Interviewer: What surface does this nanobody cover on its target, a PadR family transcriptional regulator from Bacillus manliponensis?

Designer: Mostly loops, with a few helical residues, mixing aromatic and aliphatic side chains with many acidic ones. Every structure and outcome here is computed, so however plausible, none is a measurement.

Interviewer: The target sequence is: MRINQNQKQFQLEVVGYQYPYAEDKYDRNWLRVKVHVVEGEKKYETVDPFLLAEDISHMIEWFQVLPNPTYTELDFIEPNLCFAYVGEKGGLFEIDIQLTLEITPPWATNDTHVMKFFITEIEREEIVRSLHRQGEKFPERTE

The starting nanobody is: DVQLQASGGGSVQAGGSLRLSCVASQNTSRFRFVGWYRQVPGSQRERVALIYDDGGTDAGSVEGRFTISRDNAKNSIYLQMNNLKPEDSAVYYCRALKWQAYWGQGTQVTVSS

Modelled complex:
């Protein structure tokens, strides 16, 4: 998924399974996730295993129901990433993307770095489509 | 809406044991994942152990010295810490995840040489 607004960009891309040949139910579903962050002239990129394959489905569901999410914050198996719906402002959805641990940009001044975006309905729909494409490439691997 | 209260920290000599407890305001069977994290001042918070929704566990880097368990009848998760080392000194936080994550307030563990 990608959100690009002026001099601010957040990109999240699944690039593979962390343990492609694992037999354990959870090990086989850890994803290698690329996070790319741009704020003005500053850029930071990581690849870290902080999501399960099922978390992609949870992201899809959460973005699909905006602006009426069942809960305002979506958290995952690891605390690295959180999406928060702040509210609607001027017909836009105000979203906070919270970054911690390995995905925190080096210019961050707090343990949790917050990127704020105001997304359109069209941008929300593109996020959902992008997440669907990623989930199809790296589906939950059940036995 | 969900509250987690961590306890059981304290000071111990190296080689000692502690058992951490985390009591939830809801039945712990309602969470997809429950776990323990720790943080040394000036460092990033790190995962210590998890329990998955199927009851499987992952103890990560603590080399089998720590055992996570859950007692749903008592709405509690536990961390049994054995053969403690000075590098295990940290604030330990419990975390529970359904769709949102909930954190306990932390409990200090201090291991002396």

Numbering is sequential along each chain, with no antibody scheme. Each round edits the parent, the best binder so far. Would L97->F, W99->R and Q100->H tighten or loosen its grip?

Designer: Loosen it greatly, the predictions say. In the parent, these CDR3 residues rest against target H58, Y71, E73, D75 and F76. The variant has no reliable pose, so no single edit can be blamed.

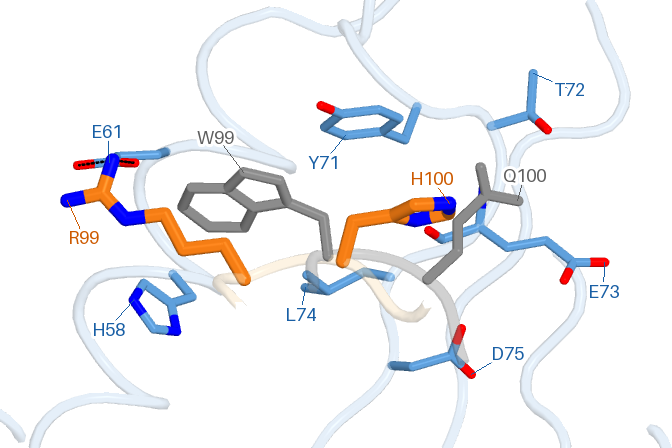
W99->R and Q100->H near target H58, Y71 and E73, with old side chains gray, new ones orange and target residues blue. Dashes in these pictures mark polar contacts in a single prediction; the description keeps to bonds found in a majority of the models.

Interviewer: Does W99->Y alone improve binding?

Designer: No, predicted binding is on a par, and the parent stays. Tyrosine loses target H58 but keeps Y71 and the backbone hydrogen bond with D75, so a smaller ring seems sufficient.

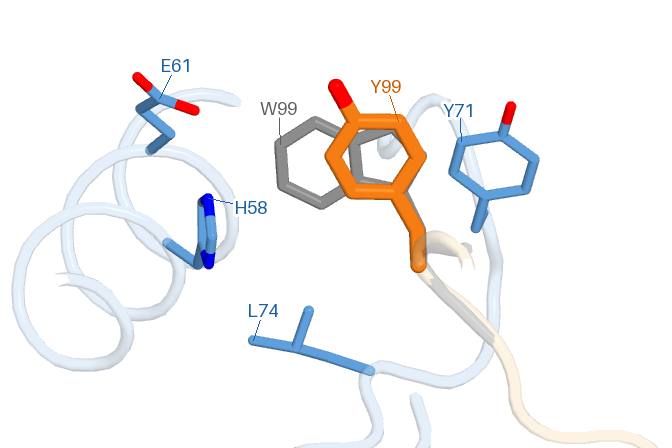
W99->Y beside target H58, Y71 and L74.

Interviewer: Is it true that F33->Y, in CDR1, binds more poorly?

Designer: No, it is predicted to bind more strongly, and becomes the parent. The ring leaves target Y26, stays against L52 and I77, and gains a hydrogen bond to E54. Its hydroxyl probably suits this boundary between greasy and acidic surface. Binder Y52 also gains a hydrogen bond to target W30.

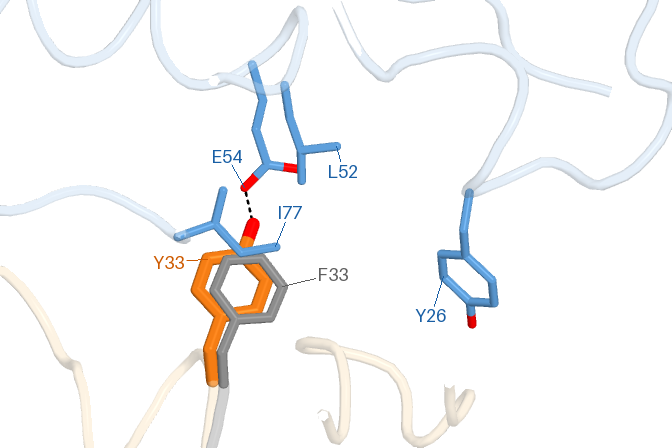
F33->Y among target Y26, L52, E54 and I77.

Interviewer: Are R32->S, Y33->M and Q100->S expected to increase affinity?

Designer: No, a large decrease is expected, with no dependable pose. The edits remove an arginine paired with target E54, the ring against L52 and I77, and a glutamine lying on Y71 and E73. Any of these could matter.

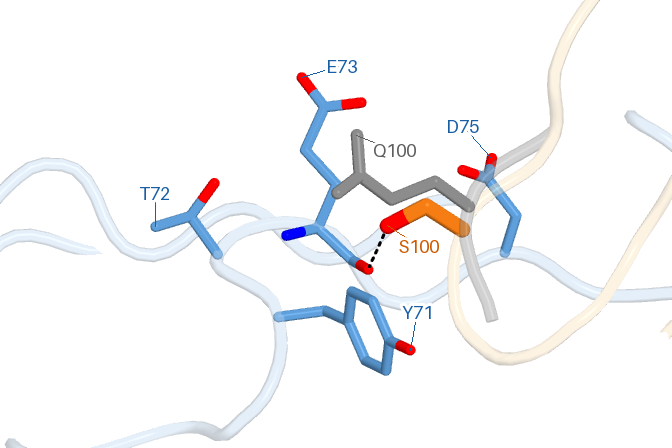
Q100->S near target Y71, E73 and D75.

Interviewer: How would you classify binding with Y52->R, R95->K and L97->W?

Designer: Sharply decreased in the model, which cannot settle on a pose. In the parent, Y52 nestles among target Y26, W30, L52 and I77, while R95 hydrogen-bonds to the backbone of target F76 and I77. Lysine may not reproduce those bonds, though all three edits are suspects.

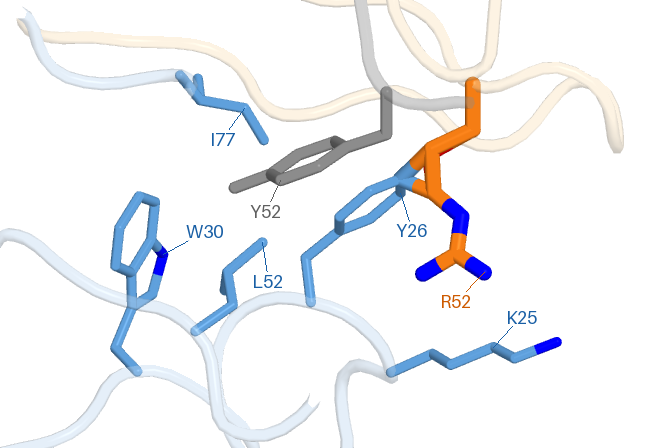
Y52->R near target Y26, W30, L52 and I77.

Interviewer: Would Y33->F, Y52->F and Q100->N be worth keeping?

Designer: No, predicted binding declines steeply. Without their hydroxyls, the rings lose hydrogen bonds to target E54 and W30, and both leave target L52. Binder N100 retains the glutamine's partners, but framework Y37 loses target E78 and P79, suggesting a wider disturbance.

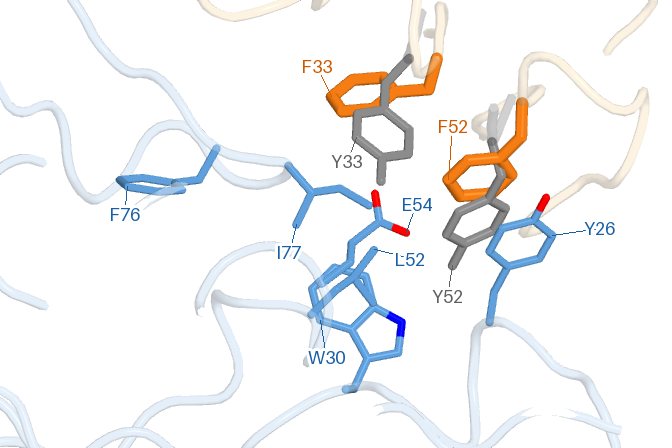
Y52->F and Y33->F near target Y26, W30, E54 and I77.

Interviewer: Would Y52->W, D54->I and R95->A tighten or loosen the grip?

Designer: Loosen it badly, by prediction, leaving no trustworthy pose. Isoleucine cannot replace binder D54's salt bridge with target K25, alanine cannot make R95's hydrogen bonds, and tryptophan adds bulk. Their effects cannot be separated.

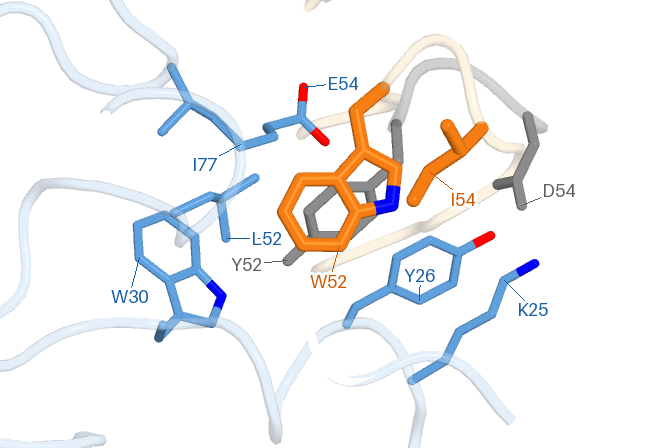
Y52->W and D54->I, laid onto the parent's pose, near target K25, Y26 and W30.

Interviewer: Do Y33->E, G56->D and Q100->I improve binding?

Designer: No, computed binding falls a long way. Binder E33 sits near target E78, and binder D56 near target D24, so repulsion is a plausible cause. Position 33 also loses target L52 and E54, while isoleucine keeps the glutamine's neighbours.

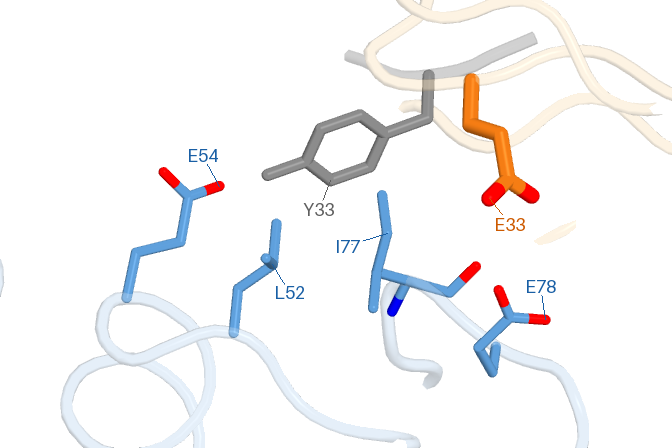
Y33->E near target L52, E54, I77 and E78.

Interviewer: Does the variant with Y33->W, Y52->S and W99->F bind more poorly?

Designer: No, it is predicted to bind more strongly, and takes over as parent. Binder W33 gives up the bond to target E54 but spans Y26, L52 and I77. Binder S52 hydrogen-bonds to target Y26, and binder F99 adds target L74 to H58 and Y71. Shrinking 52 may make room for tryptophan, but no edit earns the credit alone.

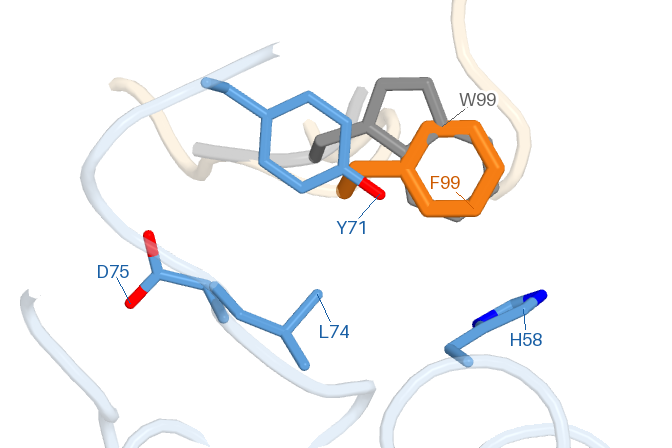
W99->F beside target H58, Y71, L74 and D75.

Interviewer: Are T57->H, D58->E and K98->Q expected to increase affinity?

Designer: Yes, an increase is expected, and all three carry forward. The longer E58, in CDR2, keeps a hydrogen bond to target W30, now lies against Y26 and W30, and bonds to the backbone of D27. That may outweigh the nearby charges of target D24 and D27. Binder positions 57 and 98 make no lasting contact before or after, though indirect effects remain possible.

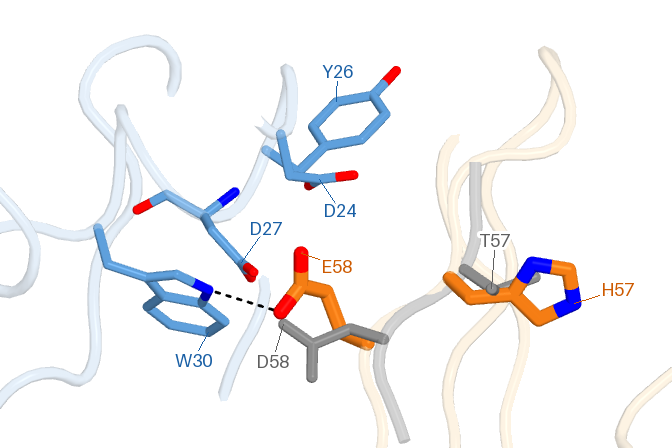
D58->E and T57->H, with target D24, Y26, D27 and W30.

Interviewer: How would you classify L97->Y?

Designer: Predicted binding is decreased. Like leucine, tyrosine lies on target D75 and F76, and it adds I77 and a hydrogen bond to D75's backbone. Yet binder R32 loses target Y26, and binder Y37 its bond to target I77. The larger ring may shift how the nanobody sits.

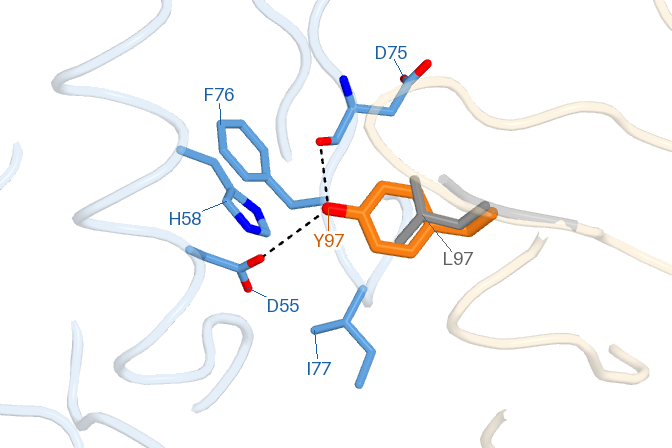
L97->Y beside target D75, F76 and I77.

Interviewer: Would E58->Y, L97->W and F99->K be worth keeping?

Designer: No, modelled binding drops heavily, and no convincing pose emerges. The edits replace the glutamate bonded to target D27 and W30, enlarge the leucine, and put a charge where a ring meets target Y71 and L74. Each could contribute.

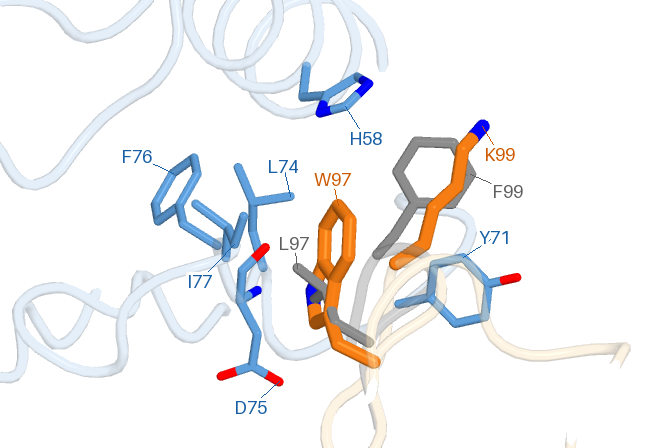
L97->W and F99->K near target Y71, L74, D75 and F76.

Interviewer: Would R30->I, W33->Y and F99->L tighten or loosen the grip?

Designer: Loosen it, according to the model. Binder position 30 makes no lasting contact either way, and Y33 and L99 keep their predecessors' partners. Smaller side chains may fill the space less well, but the contacts offer no clear explanation.

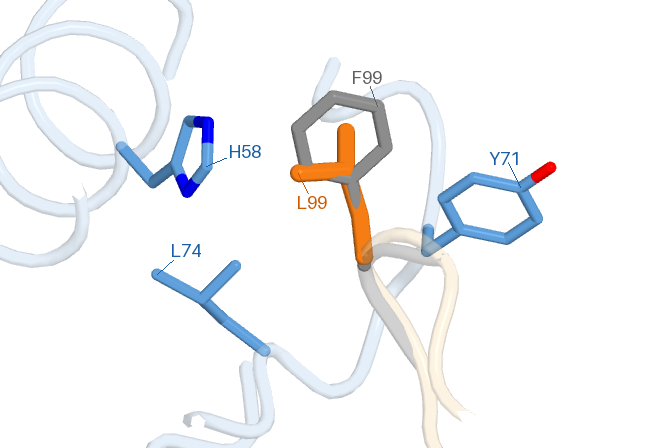
F99->L beside target H58, Y71 and L74.

Interviewer: Does L97->W by itself improve binding?

Designer: No, predicted binding declines greatly. Tryptophan adds target I77 and hydrogen bonds to the backbone of D75 and F76, but binder R32 loses target Y26, and binder E58 its bond to target D27. As with tyrosine, extra bulk seems to gain local contacts at the expense of overall fit.

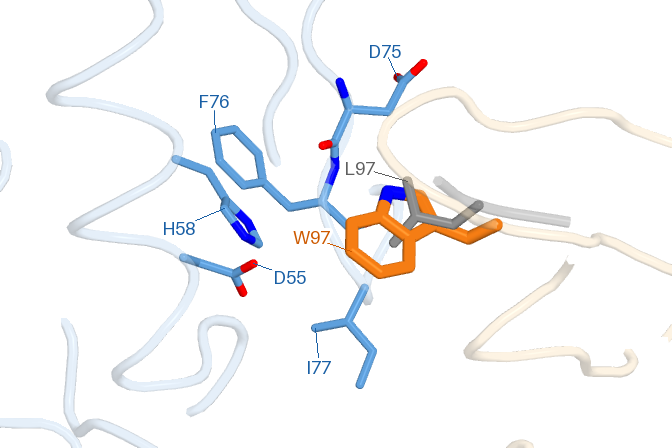
L97->W beside target D75, F76 and I77.

Interviewer: Is it true that G56->L binds more poorly?

Designer: Yes, that is the prediction. Glycine only grazes target Y26, and leucine finds no stable partner. Binder R32 and D54 both stop packing against that tyrosine, so CDR2 may need glycine's backbone freedom.

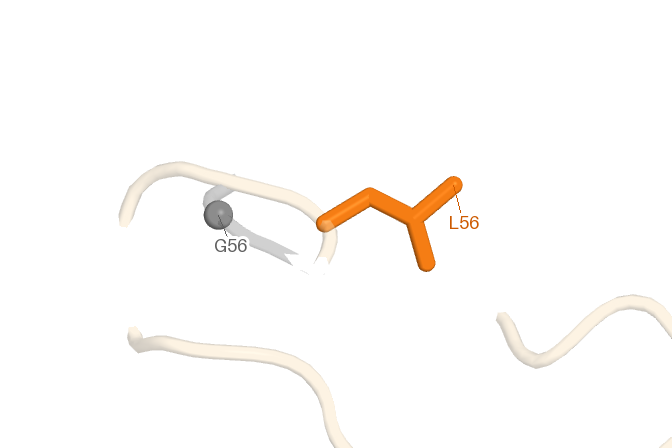
G56->L, with the parent laid onto the new pose and no target residue close enough to draw.

Interviewer: Are R32->D, D54->T and L97->F expected to increase affinity?

Designer: No, a large decrease is expected. Binder D32 loses target E54 and Y26, while binder T54 merely brushes target K25 and Y26. Two salt bridges are therefore gone, a plausible cost. Phenylalanine reaches target I77, but its extra bulk may hurt too.

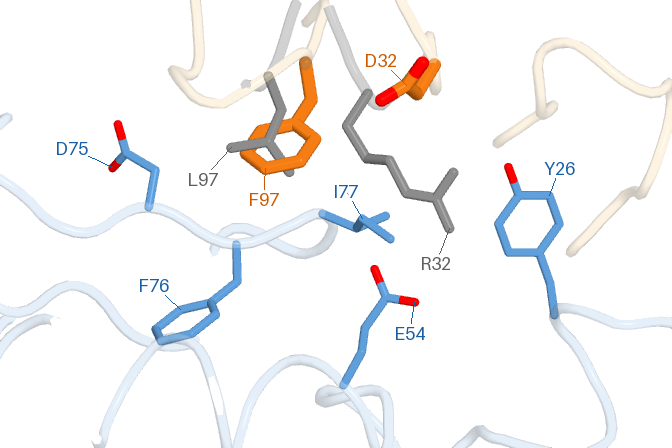
L97->F and R32->D near target Y26, E54, F76 and I77.

Interviewer: How would you classify L50->D?

Designer: About unchanged in the predictions, so the parent stays. Aspartate keeps leucine's contact with target I77 and adds a hydrogen bond to Y26. Binder R32 leaves target Y26 for D55 and H58, and binder Y37 loses its bond to target E78. Gains and losses seem to cancel.

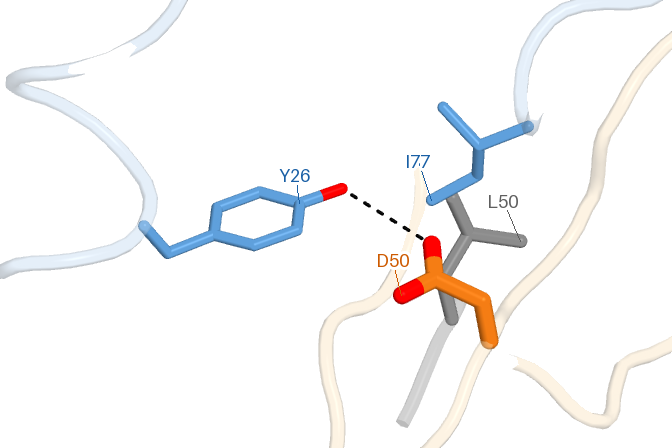
L50->D beside target Y26 and I77.

Interviewer: Would W33->F, R95->K and L97->T be worth keeping?

Designer: No, predicted binding falls sharply, without a credible pose. All three parent residues touch the target's D75 to P79 stretch, so altering them together may undermine a central anchor.

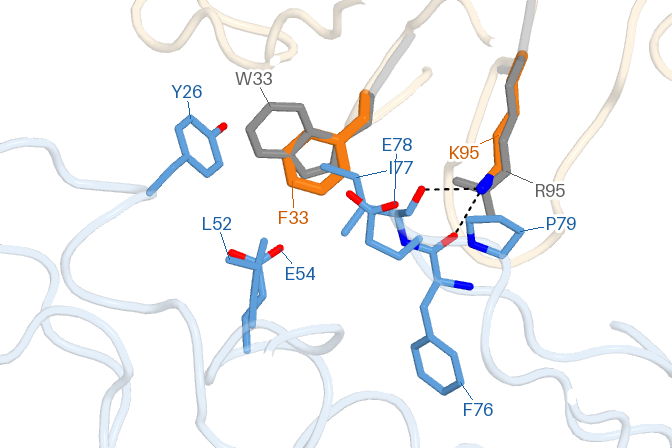
W33->F and R95->K near target Y26, F76, I77 and P79.

Interviewer: Which design comes out best overall?

Designer: The one carrying F33->W, Y52->S, T57->H, D58->E, K98->Q and W99->F relative to the start. It is predicted to bind far better than the starting nanobody, with a confidently modelled interface.

Its sequence is: DVQLQASGGGSVQAGGSLRLSCVASQNTSRFRWVGWYRQVPGSQRERVALISDDGGHEAGSVEGRFTISRDNAKNSIYLQMNNLKPEDSAVYYCRALQFQAYWGQGTQVTVSS

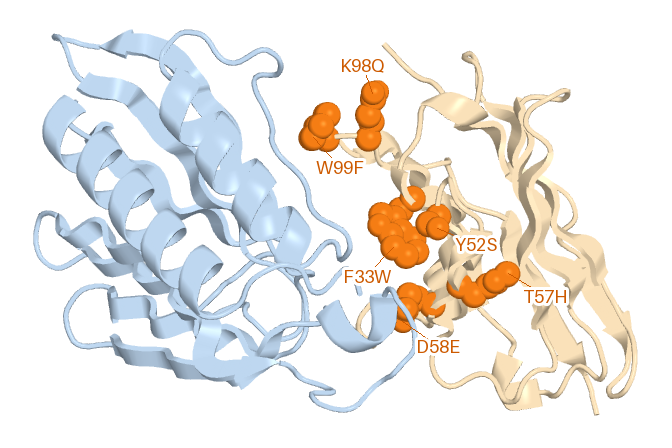
The final complex, with the target pale blue, the binder pale orange and side chains that differ from the start as orange spheres.

Interviewer: What does this target want from a binder?

Designer: The predictions favor an aromatic residue at binder 33 over target Y26, L52 and I77, best as tryptophan alongside serine at 52. They favor another at 99 against target Y71, a modest leucine at 97, glycine at 56, and a glutamate at 58 that reaches target W30 and the backbone of D27.

They also favor keeping binder R32 and D54 opposite target E54 and K25, and binder R95 on the backbone of target F76 and I77, although these only change in combinations. Framework Y37, R47 and W103, never edited, hold target E78 and P79.

Avoid large rings at binder 97 and leucine at 56, and be wary of acids at 32, 33 or 56 facing this acidic surface. Extra contacts at one position do not guarantee stronger predicted binding.